# Side-chain swaps in a minibinder against a PaaI family thioesterase

The starting design is an 87-residue minibinder that lays one strand alongside a strand of its target, a PaaI family thioesterase from Alphaproteobacteria.

Target: MAFVQCPADFDGGPEVAHGGWIAGVFDDVLGRFLTHRGVKSVTATLSVSFLMPVPVARPLVLRTRVLSREGRRITMAGALRLEDEHQDRATAEGVWVERRPDHFERHRAQMSADRPDTP

Starting design: LEELLKLLESRSGSYGEVFTAPLVDKLLKKNGGSVKATIKDLKKLRKKIKKKSKSKEAKMKARAVKAAIEDLKEEGPDWNVVVIFPN

Here is the predicted structure of the unmutated complex.
């Protein structure tokens, strides 16, 4: 899985992260947080609010949490700020869908789902 | 100590990321969900990181642990912290 990195671009001033890069960071971090918690998932939706410019040359703190769980749908929030600031410069909310927890693989179901004769 | 330090993920390349969730989750489990005890453990760990090495990576990990401590104090255990460092 490739994470889009925002290289420093020199335009004669502080470099500001591209919105796509910020969205990519939220997607990657929120998904990897779920992986750390033992949840394999795919992103279904992601909505990002760009509140203030985000410089790429300073350390950033991204906070994540689960907002709700409805079956396999997990709603997550993210908030991004500079390390030395309190207020968020960007926020995100999204839905991840848990992959089936069928003990790693669906091979047994796939063999049954290959029922070419009947449903 | 060394096993706990392995739980602080980092990524080299264009920038480094330090994920604190594996470490914090493990300490919360060890401490029966106690946020207070977990913060105490994190403070001890941060001190050891700073004593053991002055490398850029060790400094990044110590700063990430500090951010995790602050988040636990303010928001409790539901939020988790990743710190992203420039090159």
């Amino acid at each position: 899985m490739a994470f889009v990195q925002c290289p420093a671009d020199f335009d004669g001033g502080p470099e500001v992260a591209h919105g796509g890069w910020i969205a990519g960071v939220f997607d990657d971090v929120l998904g990897r947080f779920l992986t750390h918690r033992g949840v394999k998932s795919v992103t279904a939706t992601l909505s990002v609010s760009f509140l203030m410019p985000v410089p790429v040359a300073r350390p950033l703190v991204l906070r994540t949490r689960v907002l709700s769980r409805e079956g396999r749908r997990i709603t997550m929030a993210g908030a991004l700020r500079l390390e030395d600031e309190h207020q968020d410069r960007a926020t995100a909310e999204g839905v991840w869908v848990e992959r089936r927890p069928d003990h790693f693989e669906r091979h047994r179901a796939q063999m049954s789902a290959d029922r070419p004769d009947t449903p | 100590l060394e096993e706990l330090l392995k739980l602080l993920e980092s990524r080299s390349g264009s920038y480094g990321e330090v994920f604190t969730a594996p470490l914090v989750d493990k300490l919360l489990k060890k401490n029966g969900g106690s946020v207070k005890a977990t913060i105490k453990d994190l403070k001890k760990l941060r001190k050891k990181i700073k004593k053991k090495s002055k490398s850029k990576e060790a400094k990044m990990k110590a700063r990430a642990v500090k951010a995790a401590i602050e988040d636990l104090k303010e928001e409790g255990p539901d939020w988790n912290v990743v710190v992203i460092f420039p090159n």

Structures and outcomes here are all computed rather than measured, with each swap's effect inferred from how a model rates the predicted interface.

In the binder's third strand, Asn80, Val82 and Ile84 form backbone hydrogen bonds with target Thr64, Leu62 and Leu60. Its second strand and first helix cover the target helix bearing Val29, Arg32 and Phe33, while its third helix makes salt bridges to target Arg63 and Glu83. Each design is built on the best one so far, the baseline.

## Alanine 21 to threonine

Once alanine 21 to threonine is in the sequence, predicted affinity is about unchanged. In the binder's first helix, either residue rests against target Phe33, so the added hydroxyl and methyl seem to find nothing new. Binder Arg11 picks up contacts with target Asp28 and Arg32, to no clear benefit. Alanine stays.

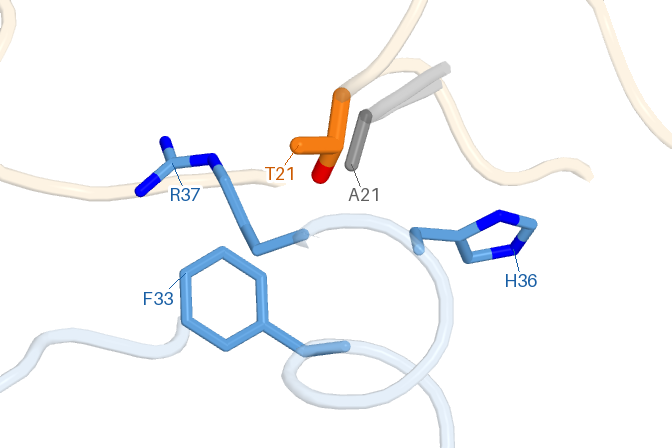
Alanine 21 (gray) to threonine (orange), with target Phe33, His36 and Arg37 in blue. Each close-up shows one of several predicted models, with close polar atoms joined by dashes; some don't hold up in repeat predictions, and the text doesn't count them.

## Asparagine 80 to leucine

Swap asparagine 80 to leucine and the design is expected to bind much like the baseline. This third-strand position still touches target Phe33 and pairs with the backbone of target Thr64. Main-chain hydrogen bonds do not need asparagine's amide, which probably explains the tolerance. The swap is not kept.

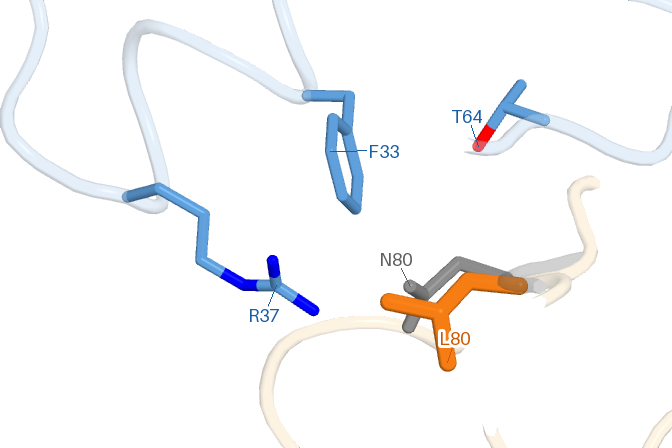
Asparagine 80 to leucine, with target Phe33, Arg37 and Thr64.

## Lysine 6 to isoleucine

Due to the swap of lysine 6 to isoleucine, the modelled interaction is reinforced. Neither residue holds a steady target contact from this spot in the first strand, although binder Tyr15 now settles against target Val25 and Asp28. Beta-branched isoleucine favors strands and may steady the sheet, but the contacts offer no direct explanation. This becomes the baseline.

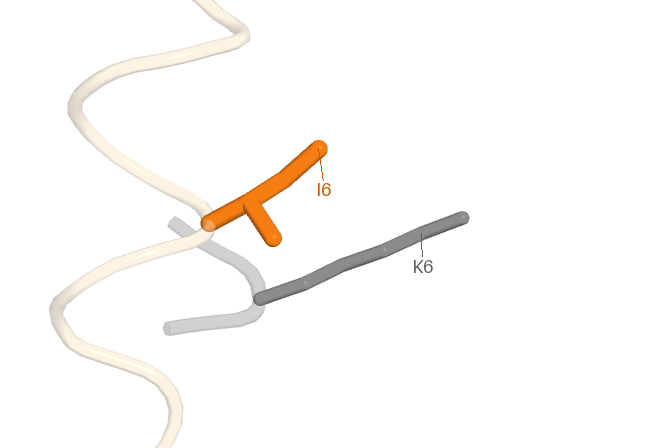
Lysine 6 to isoleucine, with no target residue near enough to draw.

## Proline 86 to serine

With proline 86 changed to serine, predicted affinity is lower. At the end of the third strand, proline lies against Ala57 and Arg58 in a target loop. Serine trades that for a hydrogen bond to the backbone of target Val56, apparently poor compensation for the ring's packing and rigidity. Proline stays.

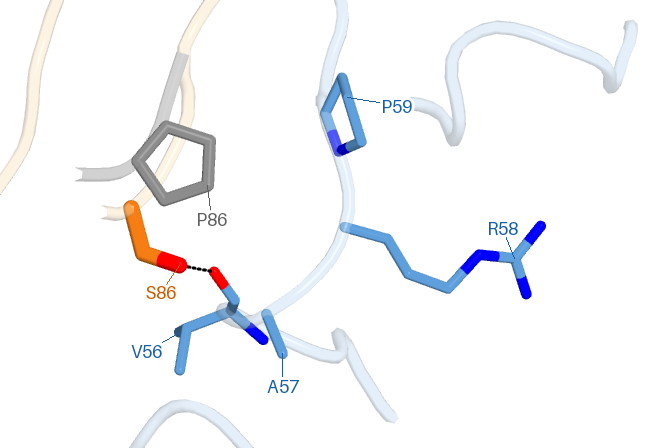
Proline 86 to serine, with target Val56, Ala57, Arg58 and Pro59.

## Valine 81 to lysine

Swap valine 81 to lysine and you get a far weaker predicted binder. Valine, in the third strand, only grazes target Val61, Leu62 and Arg63. Lysine finds no lasting partner, the binder shifts, and its Phe19 and Ile84 lose their packing with target Val29 and Leu62. Valine may be holding the pairing strand in position, a job that suits a long charged chain poorly. The baseline stands.

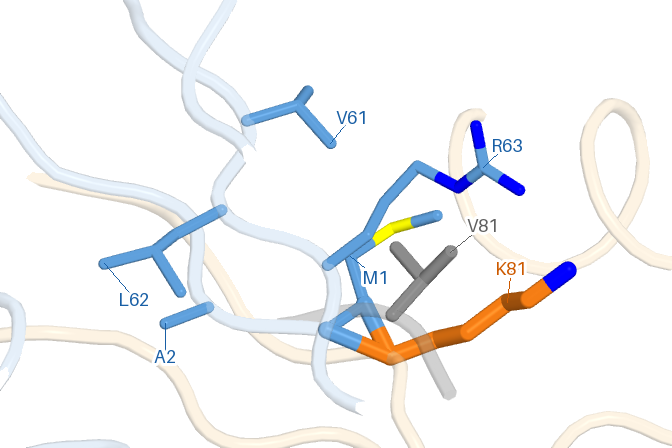
Valine 81 to lysine, with target residues including Val61, Leu62 and Arg63.

## Valine 83 to tryptophan

Changing valine 83 to tryptophan undermines the computed interaction. This third-strand valine just brushes target Leu60 and Val61, whereas tryptophan reaches target Pro59 and Glu83 and hydrogen-bonds to the latter. However, binder Tyr15 exchanges packing for a hydrogen bond at target Asp28, and binder Asn80 loses its bond to target Arg37. Fitting the large ring may cost more than its contacts return, and valine stays.

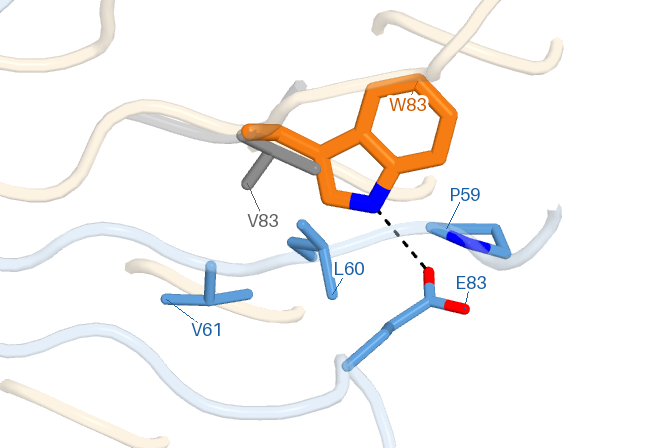
Valine 83 to tryptophan, with target Pro59, Leu60, Val61 and Glu83.

## Phenylalanine 85 to lysine

Once phenylalanine 85 to lysine is in place, affinity is expected to fall. The aromatic ring, late in the third strand, sits against target Pro59, while lysine keeps no contact. Aromatic faces pack well with proline, so losing that pairing is the likely cause. The swap is dropped.

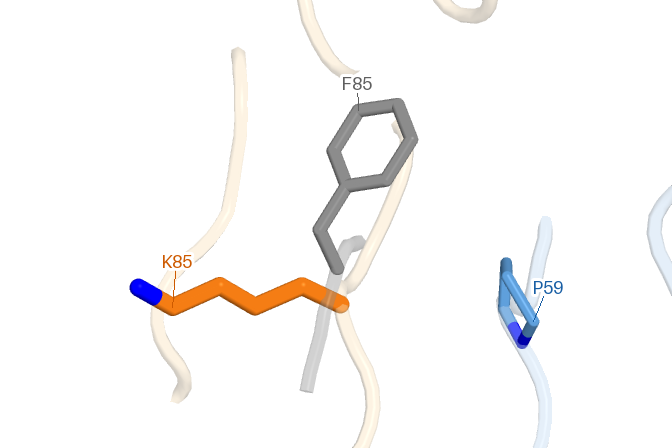
Phenylalanine 85 to lysine, with target Pro59.

## Leucine 8 to glutamate

Swap leucine 8 to glutamate and the design ends up a stronger binder in the model. Leucine has no regular partner on the target, but glutamate reaches from the first strand to lie along target Arg32, form a salt bridge with it and hydrogen-bond to target His36. Its neighbors join in: binder Ile6 meets target His36, and binder Glu9 makes a backbone hydrogen bond to target Arg32. A well-placed carboxylate appears to recruit this strand into the interface. This is the new baseline.

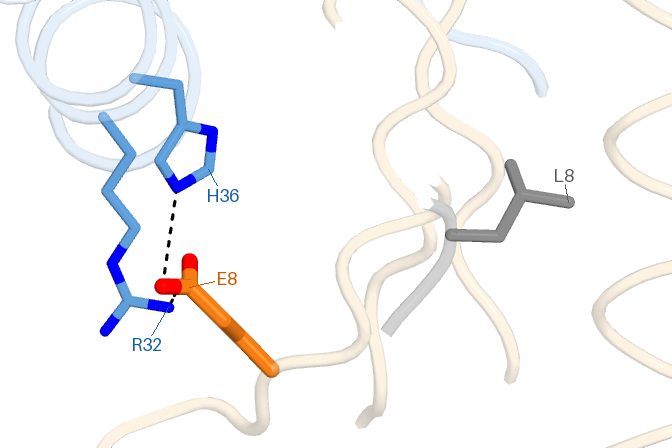
Leucine 8 to glutamate, with the old binder laid onto the new pose beside target Arg32 and His36.

## Glutamate 17 to methionine and aspartate 71 to asparagine

Together, glutamate 17 to methionine and aspartate 71 to asparagine strengthen the predicted interaction. In the second strand, glutamate bridges to target Arg32 but also sits near the like charge of target Asp28. Methionine removes that repulsion and nestles against target Val29 and Arg32, while binder Glu8 already supplies a countercharge. Position 71, in the third helix, only skims target Arg63 before and after. The contacts point toward methionine, but neither swap is tested alone. Both enter the baseline.

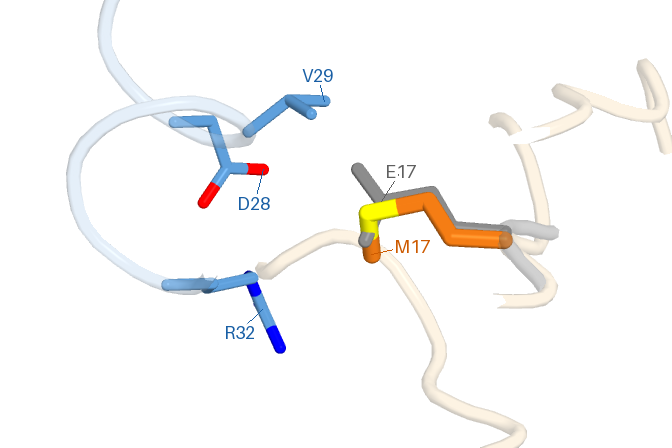
Glutamate 17 to methionine, with target Asp28, Val29 and Arg32.

## Isoleucine 84 to valine

With isoleucine 84 changed to valine, computed affinity stays about level. Both residues suit the third strand, pair with the backbone of target Leu60 and touch target Leu62, so the extra methyl group looks dispensable. The baseline keeps isoleucine.

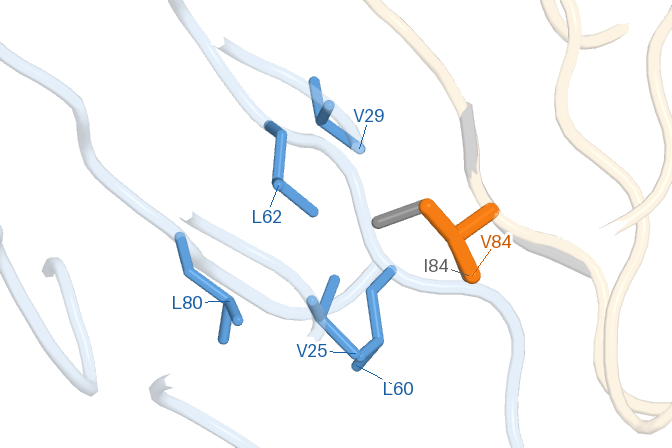
Isoleucine 84 to valine, with target Val25, Val29, Leu60, Leu62 and Leu80.

## Glutamate 9 to serine and glutamate 75 to tyrosine

Swap glutamate 9 to serine and glutamate 75 to tyrosine, and predicted binding is much like the baseline's. Serine preserves the first strand's backbone hydrogen bond to target Arg32. In the third helix, tyrosine replaces a salt bridge to target Arg63 with packing and a hydrogen bond. That may be an even trade, though the two swaps could also offset each other. Neither is kept.

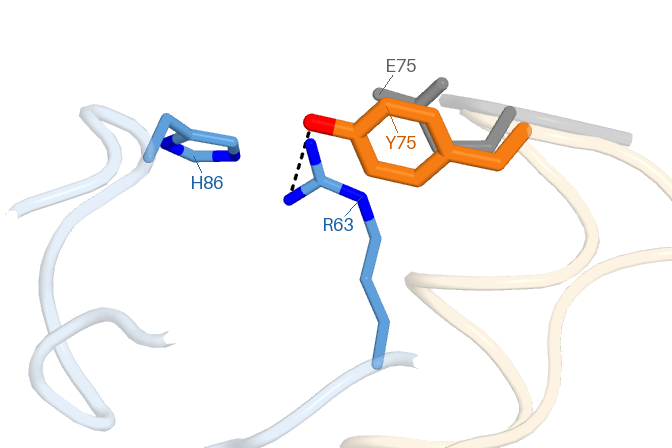
Glutamate 75 to tyrosine, with target Arg63 and His86.

## Glutamate 74 to glutamine and valine 81 to glutamate

Due to glutamate 74 to glutamine and valine 81 to glutamate, the modelled interaction is severely undermined. In the third helix, glutamine keeps a hydrogen bond to target His86 but gives up a salt bridge to target Arg81. Binder Glu81 leans on target Arg63 without forming a salt bridge, and neighboring binder Asn80 loses a hydrogen bond to the backbone of target Thr64. The effects cannot be separated, but the earlier lysine result makes the loss of Val81 the main suspect. Both swaps are dropped.

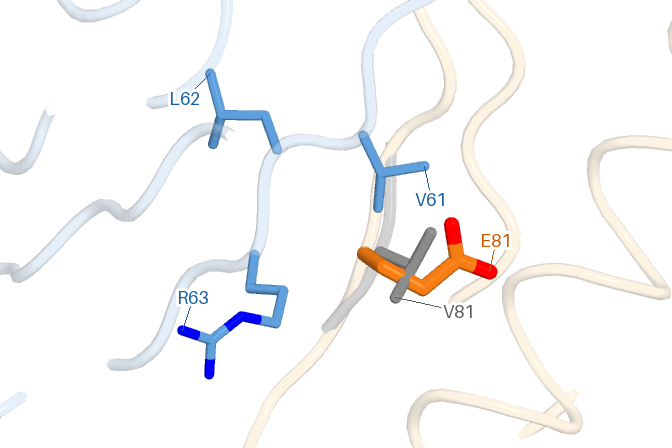
Valine 81 to glutamate, with target Val61, Leu62 and Arg63.

## Arginine 63 to glutamate

Once the binder's arginine 63 becomes glutamate, predicted affinity is roughly the same. A salt bridge from the third helix to target Glu83 turns into a pair of nearby negative charges, which you might expect to hurt. Solvent screening or the contacts that rearrange elsewhere may compensate, but the reason is unclear. Arginine stays.

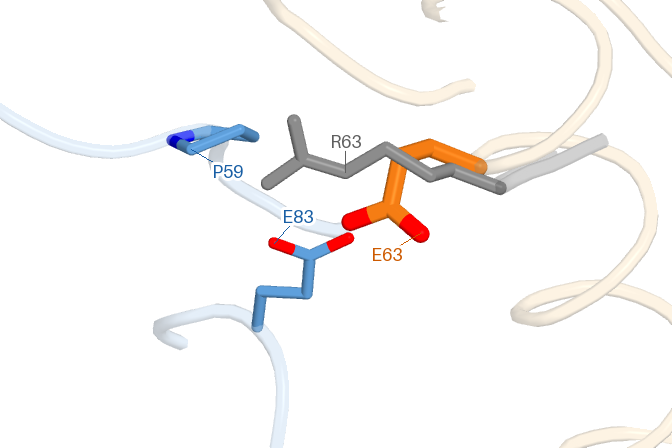
Binder arginine 63 to glutamate, with target Pro59 and Glu83.

## Aspartate 25 to serine

Swap aspartate 25 to serine and the design is modelled to bind about as well as the baseline. The first helix loses its salt bridge to target Arg37, serine finds no replacement, and binder Asn80 lets go of the same arginine. These polar links seem to add little, perhaps because water serves as well. The baseline is unchanged.

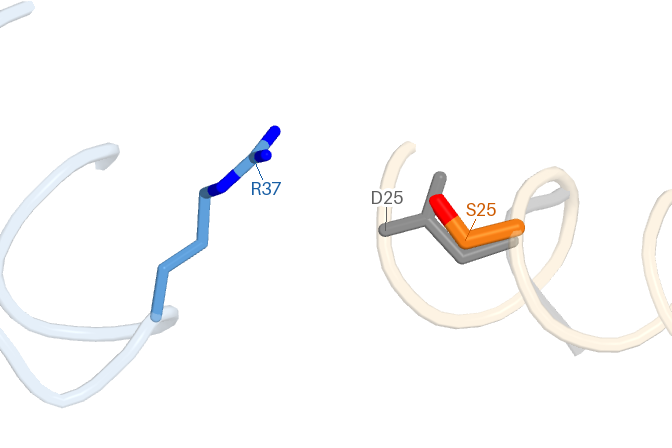
Aspartate 25 to serine, with target Arg37.

## Isoleucine 6 to leucine and glutamate 74 to aspartate

Changing isoleucine 6 to leucine and glutamate 74 to aspartate weakens the predicted interaction. Leucine loses the contact with target His36, and the first strand also loses the Glu8 salt bridge and Glu9 backbone bond to target Arg32. The shorter aspartate no longer bridges to target Arg81 and hardly reaches target His86. Either swap could be responsible, so conservative substitutions deserve caution too. Neither is carried forward.

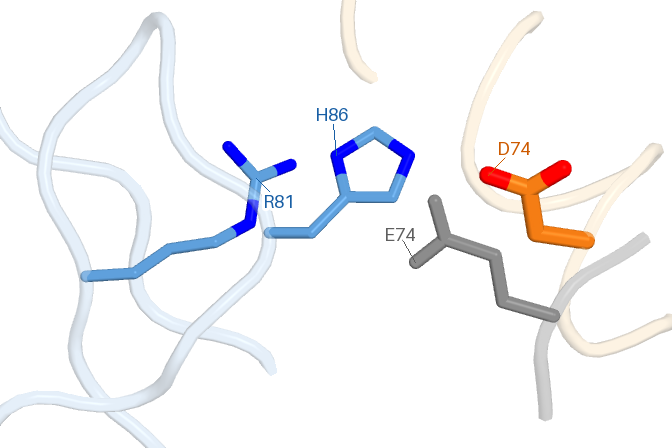
Glutamate 74 to aspartate, with target Arg81 and His86.

## Glutamate 74 to arginine

With glutamate 74 to arginine in the sequence, expected affinity is about unchanged. Arginine forfeits the salt bridge to target Arg81 but hydrogen-bonds to target His86 and lies against it. That bridge therefore looks optional, which suggests that the earlier paired swaps suffer from their changes at positions 81 and 6, or from aspartate's short reach. Glutamate stays.

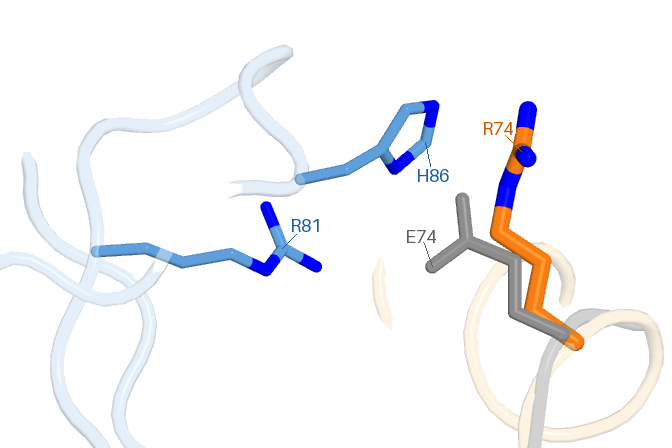
Glutamate 74 to arginine, with target Arg81 and His86.

## What this target wants from a binder

The best design combines lysine 6 to isoleucine, leucine 8 to glutamate, glutamate 17 to methionine and aspartate 71 to asparagine. It is predicted to bind far better than the start, with a confidently modelled interface.

Final design: LEELLILEESRSGSYGMVFTAPLVDKLLKKNGGSVKATIKDLKKLRKKIKKKSKSKEAKMKARAVKAAIENLKEEGPDWNVVVIFPN

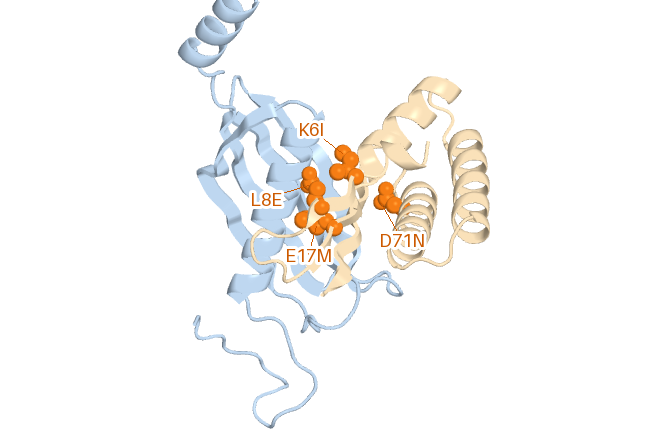
The whole final complex, with the target pale blue, the binder pale orange and side chains that differ from the start as orange spheres.

The predictions favor a binder strand paired with target Leu60, Leu62 and Thr64. Along it, they prefer compact valines at binder positions 81 and 83, an aromatic ring at 85 against target Pro59, and proline at 86 against the same loop. Binder positions 80 and 84 tolerate the swaps tried, both of which preserve the backbone pairing.

Over the target helix, they favor isoleucine at binder position 6 and a carboxylate at 8 that reaches target Arg32 and His36. A nonpolar chain at 17, joining binder Phe19 on target Val29, probably helps too. The salt bridges from binder positions 25, 63, 74 and 75 each look replaceable, though 74 may need enough length to reach target His86.

The choices they disfavor are charge at binder position 81, a bulky ring at 83, and giving up the packing at 85 or 86 for a polar side chain.